# Side-chain swaps in a minibinder against a thioesterase-like protein

The target was a thioesterase-like protein from Alphaproteobacteria.

Target sequence: MFTEAPLDCGRATVLPEWVDYNGHMNVGYYVLAIDQALDRSFDRFDCGKSYVERTNRSFFVLETHVRYLREVTVGAPLAFSFQLIGHDAKRLHYFIEMRHAEEGFLSATSEQIALHVDLGTRRTEVMPDHLQALFADMAAAHAALPAPEGLGRVMGLGRKS

Starting binder: GYTLVATADYDEDTDTVELEAEITDADTGDVLESDTEIIDAADFTLVNLALFAGRVQRKLLDENPNLGLPEVTLRPHGPFRNSS

Predicted complex (target, then binder):
């Protein structure tokens, strides 16, 4: 089961197309790199692409808060980690860290809330029992980790549903 | 510092999404830059919302090259309804 704490979400390398003419990585490409790491992780949880194809259900990101802490340059090796913060029958709350894989510094973080959705009805839906059990085990294992720095910062003013 | 909030608002009548980004001074609350864009819903992704936000940030940085990195909130209010 996925009880490593935090979970390793693999590696990437900063691509030339991710930086502007000044060598700065655009905020959108940080989101792209993290999203690719999430896709790899969700595939491992059996709630990624094959799950969508099999069940017509998916996880929809409701809100993302991204912190950019230290810039990375073209060719930088990146490492990603995932910590499950909370869950219920329909939702996941998790935190992703992106580090420079060789120098070790934290470059960016992403805190997300995701909802389990039936793509046919376009409504939120309770996860199947095996995913609820998987995330319960993961949450129990990850509870021993310290709260990530920056967790729970209020990003929007007066959020409304 | 500064904060960037980007949202996507789906219009079911036209099957389009209005992207909106607003950058504010974190200390004063002053609006430093903002923009909107309407796209077909079929073209919407979280990454495209983030890239739109990045273009708005770029406009601000062209005038203010020494600004630091932002805090960014993305709210991709897609076409899915909550059941609660």
């Amino acid at each position: 089961m996925f009880t490593e704490a935090p979970l390793d979400c693999g590696r990437a390398t900063v691509l030339p197309e991710w930086v502007d003419y000044n060598g700065h990585m655009n905020v959108g490409y940080y989101v792209l790199a993290i999203d690719q790491a999430l896709d790899r992780s969700f595939d491992r949880f059996d709630c990624g692409k094959s799950y969508v194809e099999r069940t017509n259900r998916s996880f929809f990101v409701l809100e993302t808060h991204v912190r950019y802490l230290r810039e990375v340059t073209v060719g930088a090796p990146l490492a990603f980690s995932f910590q499950l913060i909370g869950h219920d029958a329909k939702r996941l709350h998790y935190f992703i860290e992106m580090r420079h894989a060789e120098e070790g510094f934290l470059s960016a973080t992403s805190e997300q809330i995701a909802l389990h959705v039936d793509l046919g009805t376009r409504r939120t839906e309770v996860m199947p029992d095996h995913l609820q059990a998987l995330f319960a085990d993961m949450a129990a294992a990850h509870a021993a980790l310290p709260a990530p720095e920056g967790l729970g910062r209020v990003m929007g003013l007066g959020r409304k549903s | 510092g500064y904060t960037l909030v980007a949202t996507a608002d789906y219009d079911e009548d036209t099957d389009t999404v209005e992207l909106e980004a607003e950058i504010t001074d974190a200390d004063t609350g002053d609006v430093l830059e903002s923009d909107t864009e309407i796209i077909d819903a079929a073209d919407f992704t979280l990454v495209n919302l983030a890239l739109f936000a990045g273009r708005v940030q770029r406009k601000l940085l062209d005038e203010n090259p020494n600004l630091g990195l932002p805090e960014v909130t993305l709210r991709p209010h897609g076409p899915f309804r909550n059941s609660s």

All structures and binding outcomes described here were computed rather than measured.

## Trial 1: Leu69 to Met, Leu74 to Ala

These swaps were predicted to make binding far weaker than in the starting design, the first parent. Binder Leu69 had rested against target Tyr68, Leu69 and Glu71, and Leu74 against target Val31 and Thr64. The variant could not be placed reliably. Alanine's smaller nonpolar surface may have mattered, but neither swap was tested alone.

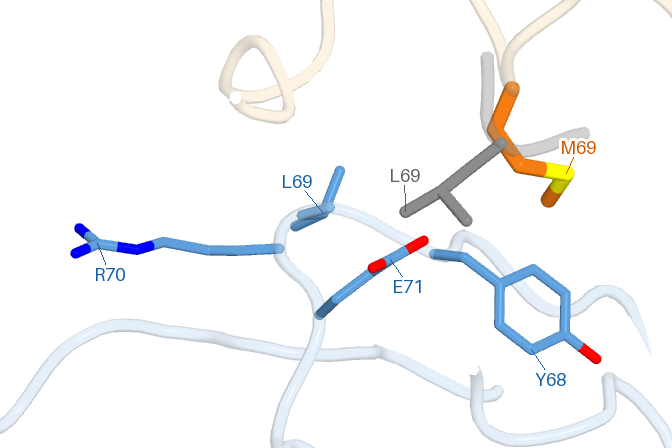
Leu69 to Met, laid onto the parent's pose near target Tyr68, Leu69 and Glu71, with the old side chain gray, the new one orange and target residues blue. Each close-up shows one of several predicted models, with close polar atoms joined by dashes; only those that persist from model to model count as bonds in the text.

## Trial 2: Leu69 to Arg, Phe80 to Glu

This pair appeared inconsequential for predicted binding, and the parent stayed. Arg69 still lay against target Tyr68 and hydrogen-bonded to the backbone of target Met25. Glu80 gave up most of the ring's contact with target Phe60, Val117, Leu119 and Arg122. A gain and a loss may have cancelled.

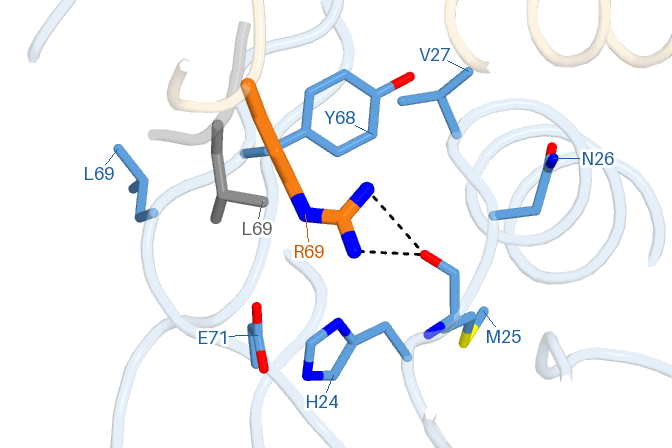
Leu69 to Arg, with target Met25, Tyr68, Leu69 and Glu71.

## Trial 3: Tyr10 to Phe, Leu74 to Val

The modelled complex bound less tightly than the parent's. Val74, on the binder's fourth strand, kept the backbone hydrogen bond to target Thr64 but no longer reached target Val31, perhaps because valine is shorter. Phe10 also lost tyrosine's faint contact with target Arg122. Neither swap was kept.

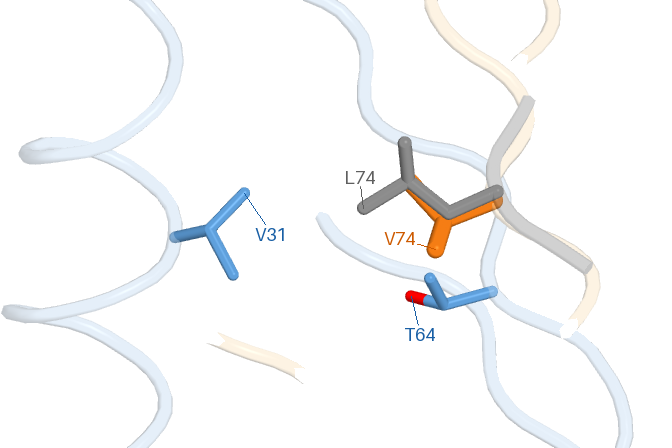
Leu74 to Val, with target Val31 and Thr64.

## Trial 4: Gly54 to Asp

With this swap, the complex was expected to form less readily, and the parent stood. Gly54, in the binder's helix, had only grazed target Asn26 and Val27. Aspartate pressed against both and hydrogen-bonded to the Val27 backbone. Stripping water from a charged group in this close spot may have cost more than those contacts returned.

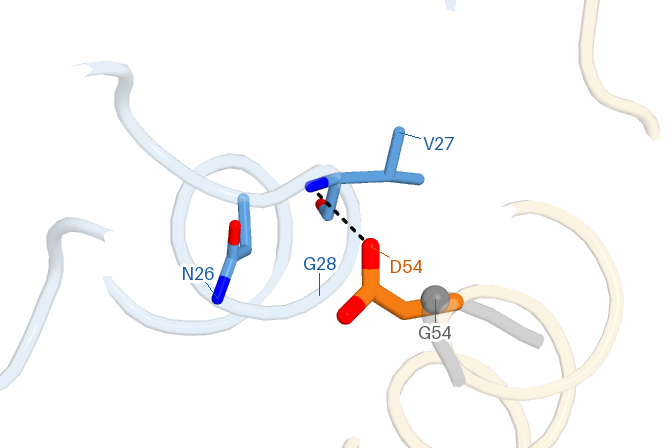
Gly54 to Asp, with target Asn26, Val27 and Gly28.

## Trial 5: Pro70 to Asn, Pro76 to Lys

On this prediction, the swaps weakened binding, and both were dropped. Asn70 lost proline's contact with target Val27 and only brushed target Tyr68. Lys76 traded packing against target Val61 for a backbone hydrogen bond with target Leu62. The prolines flanked the fourth strand and may have supplied rigidity as well as nonpolar surface.

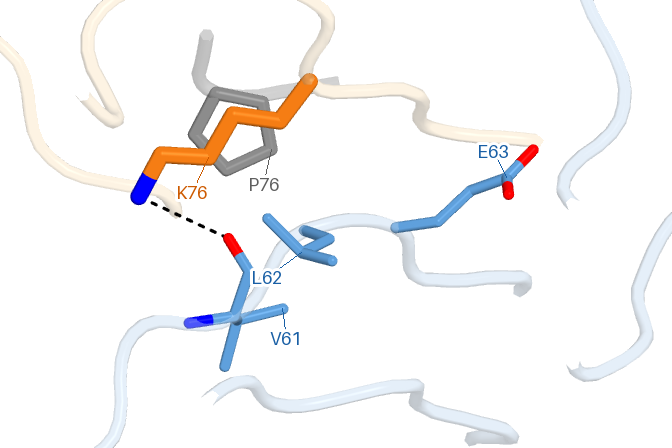
Pro76 to Lys, with target Val61, Leu62 and Glu63.

## Trial 6: Asn64 to Asp, His77 to Asn

These swaps appeared beneficial to predicted binding, and the variant became the parent. Neither new loop residue touched the target consistently, and His77 had only skimmed target Phe60. Binder Pro76 gained contact with that phenylalanine, while Pro70 left target Tyr68. The contacts did not clearly explain the improvement.

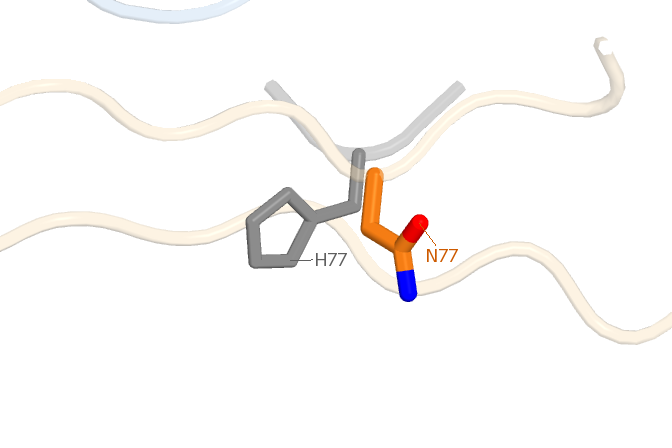
His77 to Asn, with no target residue near enough to draw.

## Trial 7: Leu69 to Val, Arg75 to Glu

This variant was predicted to bind far less tightly than the parent, and was discarded. Binder Leu69 had leaned on target Tyr68, and Arg75 had formed a salt bridge with target Glu63. No dependable pose emerged. Putting a negative charge opposite Glu63 was a plausible cause, though valine could have contributed.

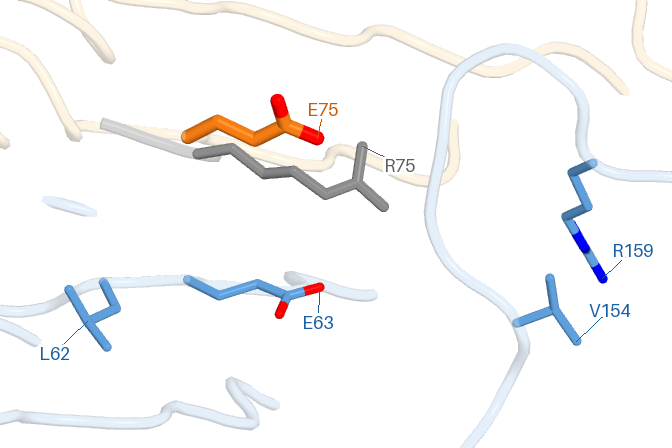
Arg75 to Glu, with target Leu62, Glu63, Val154 and Arg159.

## Trial 8: Val47 to Ser, Pro70 to Phe

After these swaps, the modelled complex formed far less readily, so the parent remained. Ser47 kept little of valine's contact with target Leu32 and Asp35. Phe70 lay against target Tyr68 instead of Val27 and made a backbone hydrogen bond with it. The binder shifted, and its Arg81 lost backbone bonds to target Arg122 and Thr124. Either lost helix packing or the bulky ring might have unseated it.

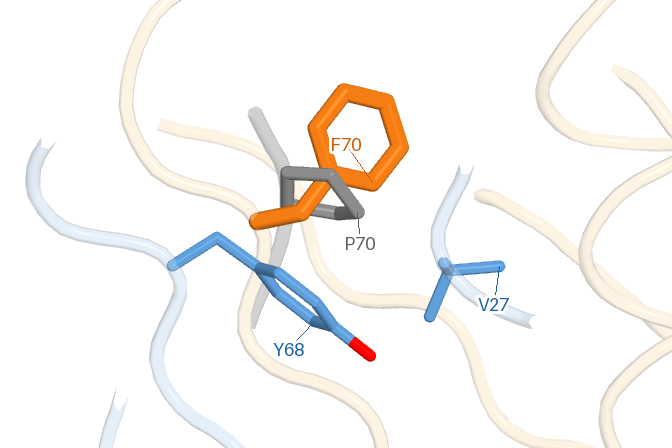
Pro70 to Phe, with target Val27 and Tyr68.

## Trial 9: Thr7 to Glu, Arg58 to Gln

The prediction was that these swaps strengthened binding, and both were carried forward. Binder position 7 had no lasting target contact before or after. In the helix, Gln58 replaced arginine's salt bridge to target Asp20 with hydrogen bonds to Asp20 and Asn26. The pose moved: binder Gln57 engaged target Asn26 and Val27, while the fourth strand lost backbone bonds to target Thr64 and Val66. A shorter, neutral amide may have suited this polar loop, though its effect was not isolated.

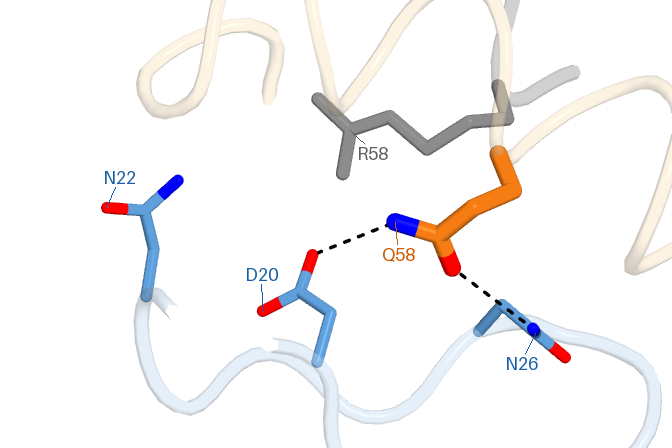
Arg58 to Gln, with target Asp20, Asn22 and Asn26.

## Trial 10: Asn48 to Arg

This swap appeared to make no real difference to predicted binding and was not kept. Neither side chain at this helix position held a target contact. The fourth strand regained its backbone bonds while binder Gln57 lost its contacts, suggesting that the two arrangements were comparably favorable.

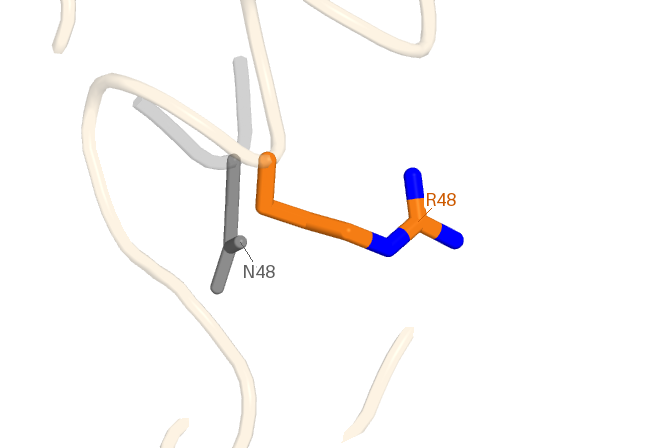
Asn48 to Arg, with no target residue within drawing range.

## Trial 11: Leu74 to Arg, Pro76 to Phe

The computed complex held less tightly than the parent's, which was retained. Binder Leu74 had rested on target Thr64, and Pro76 on target Leu62. Both replacements made backbone hydrogen bonds to those partners, and Arg74 reached target Val31. However, binder Gln57 and Leu61 parted from target Asn26. A charge beside nonpolar Val31, or the missing proline, may have outweighed the new bonds.

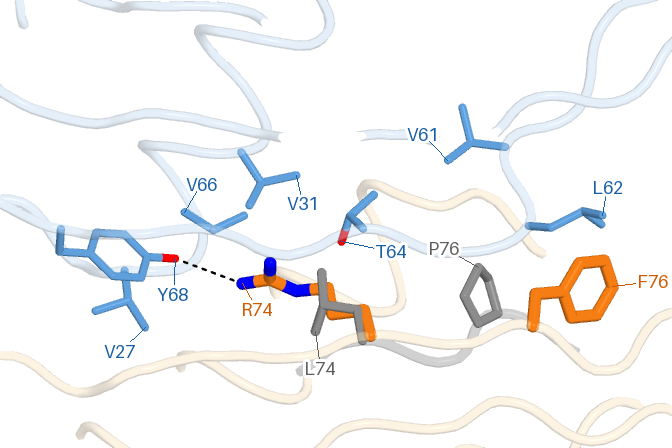
Leu74 to Arg and Pro76 to Phe, with target Val31, Val61, Leu62 and Thr64.

## Trial 12: Ala26 to Asn, Gln58 to Leu

With these swaps, the complex was predicted to form far less readily, and the parent stayed. Binder position 26 remained out of steady contact. Leu58 touched target Asp20 but could not reproduce glutamine's hydrogen bonds to Asp20 and Asn26. Binder Asp15 also lost its salt bridge to target Arg122. The result fitted a preference for a polar residue at 58, without clearing the other swap.

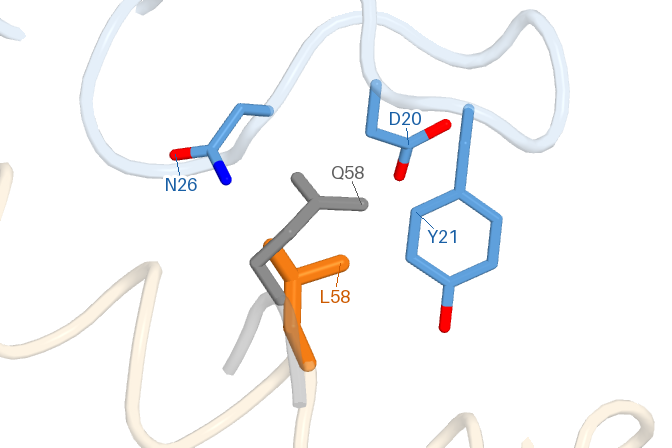
Gln58 to Leu, with target Asp20, Tyr21 and Asn26.

## Trial 13: Ala26 to Met, Leu74 to Thr

On this prediction, the pair made binding much weaker, and neither swap survived. Met26 just reached target Arg153. Thr74 still lay against target Thr64 and made a backbone bond with it, but binder Leu46 and Pro65 lost contact with target Thr64 and Asn22, respectively. These modest changes left the size of the drop unexplained.

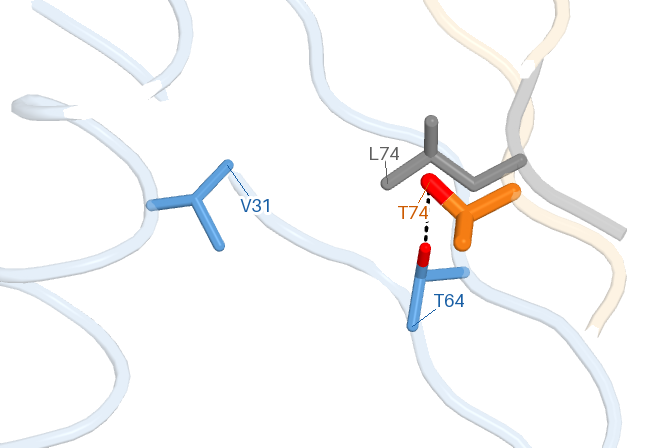
Leu74 to Thr, with target Val31 and Thr64.

## Trial 14: Ala53 to Gly, Gly54 to Asp

These swaps appeared strongly detrimental to predicted binding and were dropped. Gly53 lost alanine's light touch on target Val27. Asp54 sat against Val27 and hydrogen-bonded to the backbone of target Gly28, while binder Gln57 lost its hold. Aspartate again seemed ill-suited here, and the flexible glycine may also have loosened the helix.

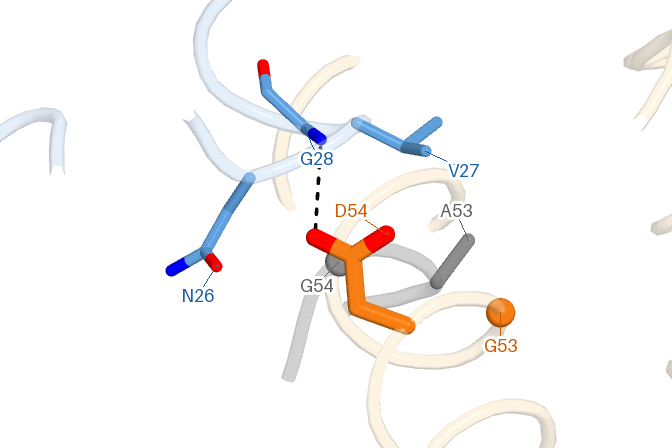
Ala53 to Gly and Gly54 to Asp, with target Asn26, Val27 and Gly28.

## Trial 15: Phe80 to Tyr

The variant was predicted to bind more tightly than the parent and replaced it. Tyrosine kept the ring's contacts with target Phe60, Val117, Leu119 and Arg122. Its hydroxyl may have suited the polar edge of this largely nonpolar patch, but no new hydrogen bond appeared to account for the gain.

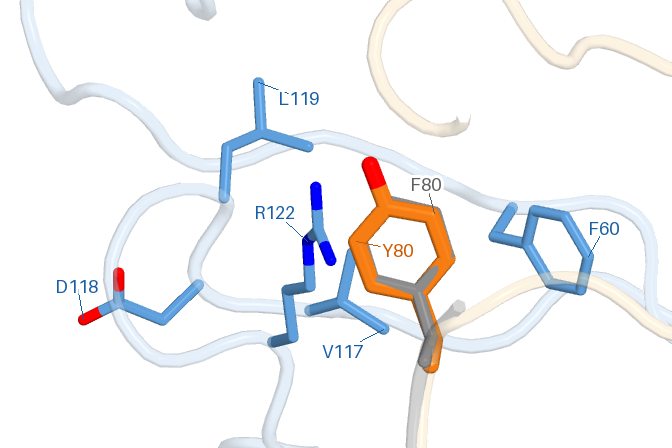
Phe80 to Tyr, with target Phe60, Val117, Leu119 and Arg122.

## Trial 16: Ala50 to Asp, Pro70 to Thr

With this pair, the complex was expected to form far less readily, and the parent stood. Binder Ala50 had sat against target Val31, and Pro70 against target Val27. The variant found no trustworthy placement. A carboxylate between nonpolar Val31 and acidic target Asp35 would probably be unfavorable, but losing proline could also have hurt.

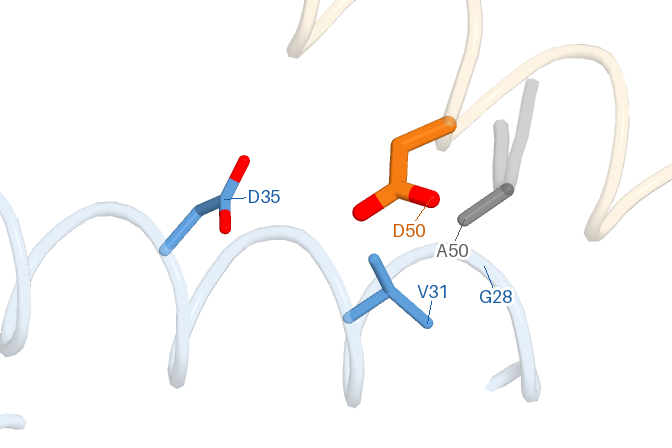
Ala50 to Asp, with target Gly28, Val31 and Asp35.

## The resulting design

The best design came from trial 15 and carried Thr7 to Glu, Arg58 to Gln, Asn64 to Asp, His77 to Asn and Phe80 to Tyr. It was predicted to bind far better than the starting binder, with a confidently modelled interface.

Final binder: GYTLVAEADYDEDTDTVELEAEITDADTGDVLESDTEIIDAADFTLVNLALFAGRVQQKLLDEDPNLGLPEVTLRPNGPYRNSS

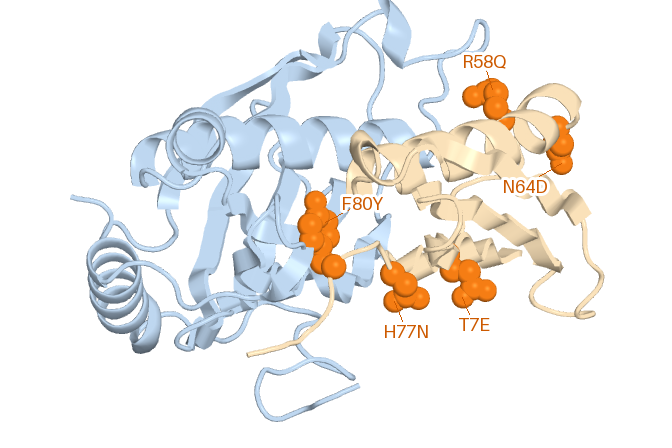
The whole final complex, with the target pale blue, the binder pale orange and side chains changed from the start as orange spheres.

## What the predictions favor against this target

The predictions favored a compact, nonpolar helix face, with binder Leu46, Val47, Ala50 and Leu51 covering the target surface around Gly28, Tyr29, Val31 and Leu32. Glycine was preferred to aspartate at binder position 54. Further along, the binder's Gln57 and Gln58 offered neutral hydrogen-bonding groups to target Asp20, Asn26 and the Val27 backbone.

Along the target strand running from Phe60 to Tyr68, the favored binder residues were Pro70, Leu74 and Pro76. Every variant replacing one fared worse, although each carried a second swap. At binder position 80, tyrosine was preferred to phenylalanine against target Phe60, Val117, Leu119 and Arg122, though glutamate was tolerated alongside Arg69. Next to it, binder Arg81 paired through its backbone with target Arg122 and Thr124.

The predictions argued against aspartate at binder position 54 and, less directly, against acids at 50 or 75 and leucine at 58. Added hydrogen bonds were a poor guide alone, since several variants that gained them were predicted to bind more weakly.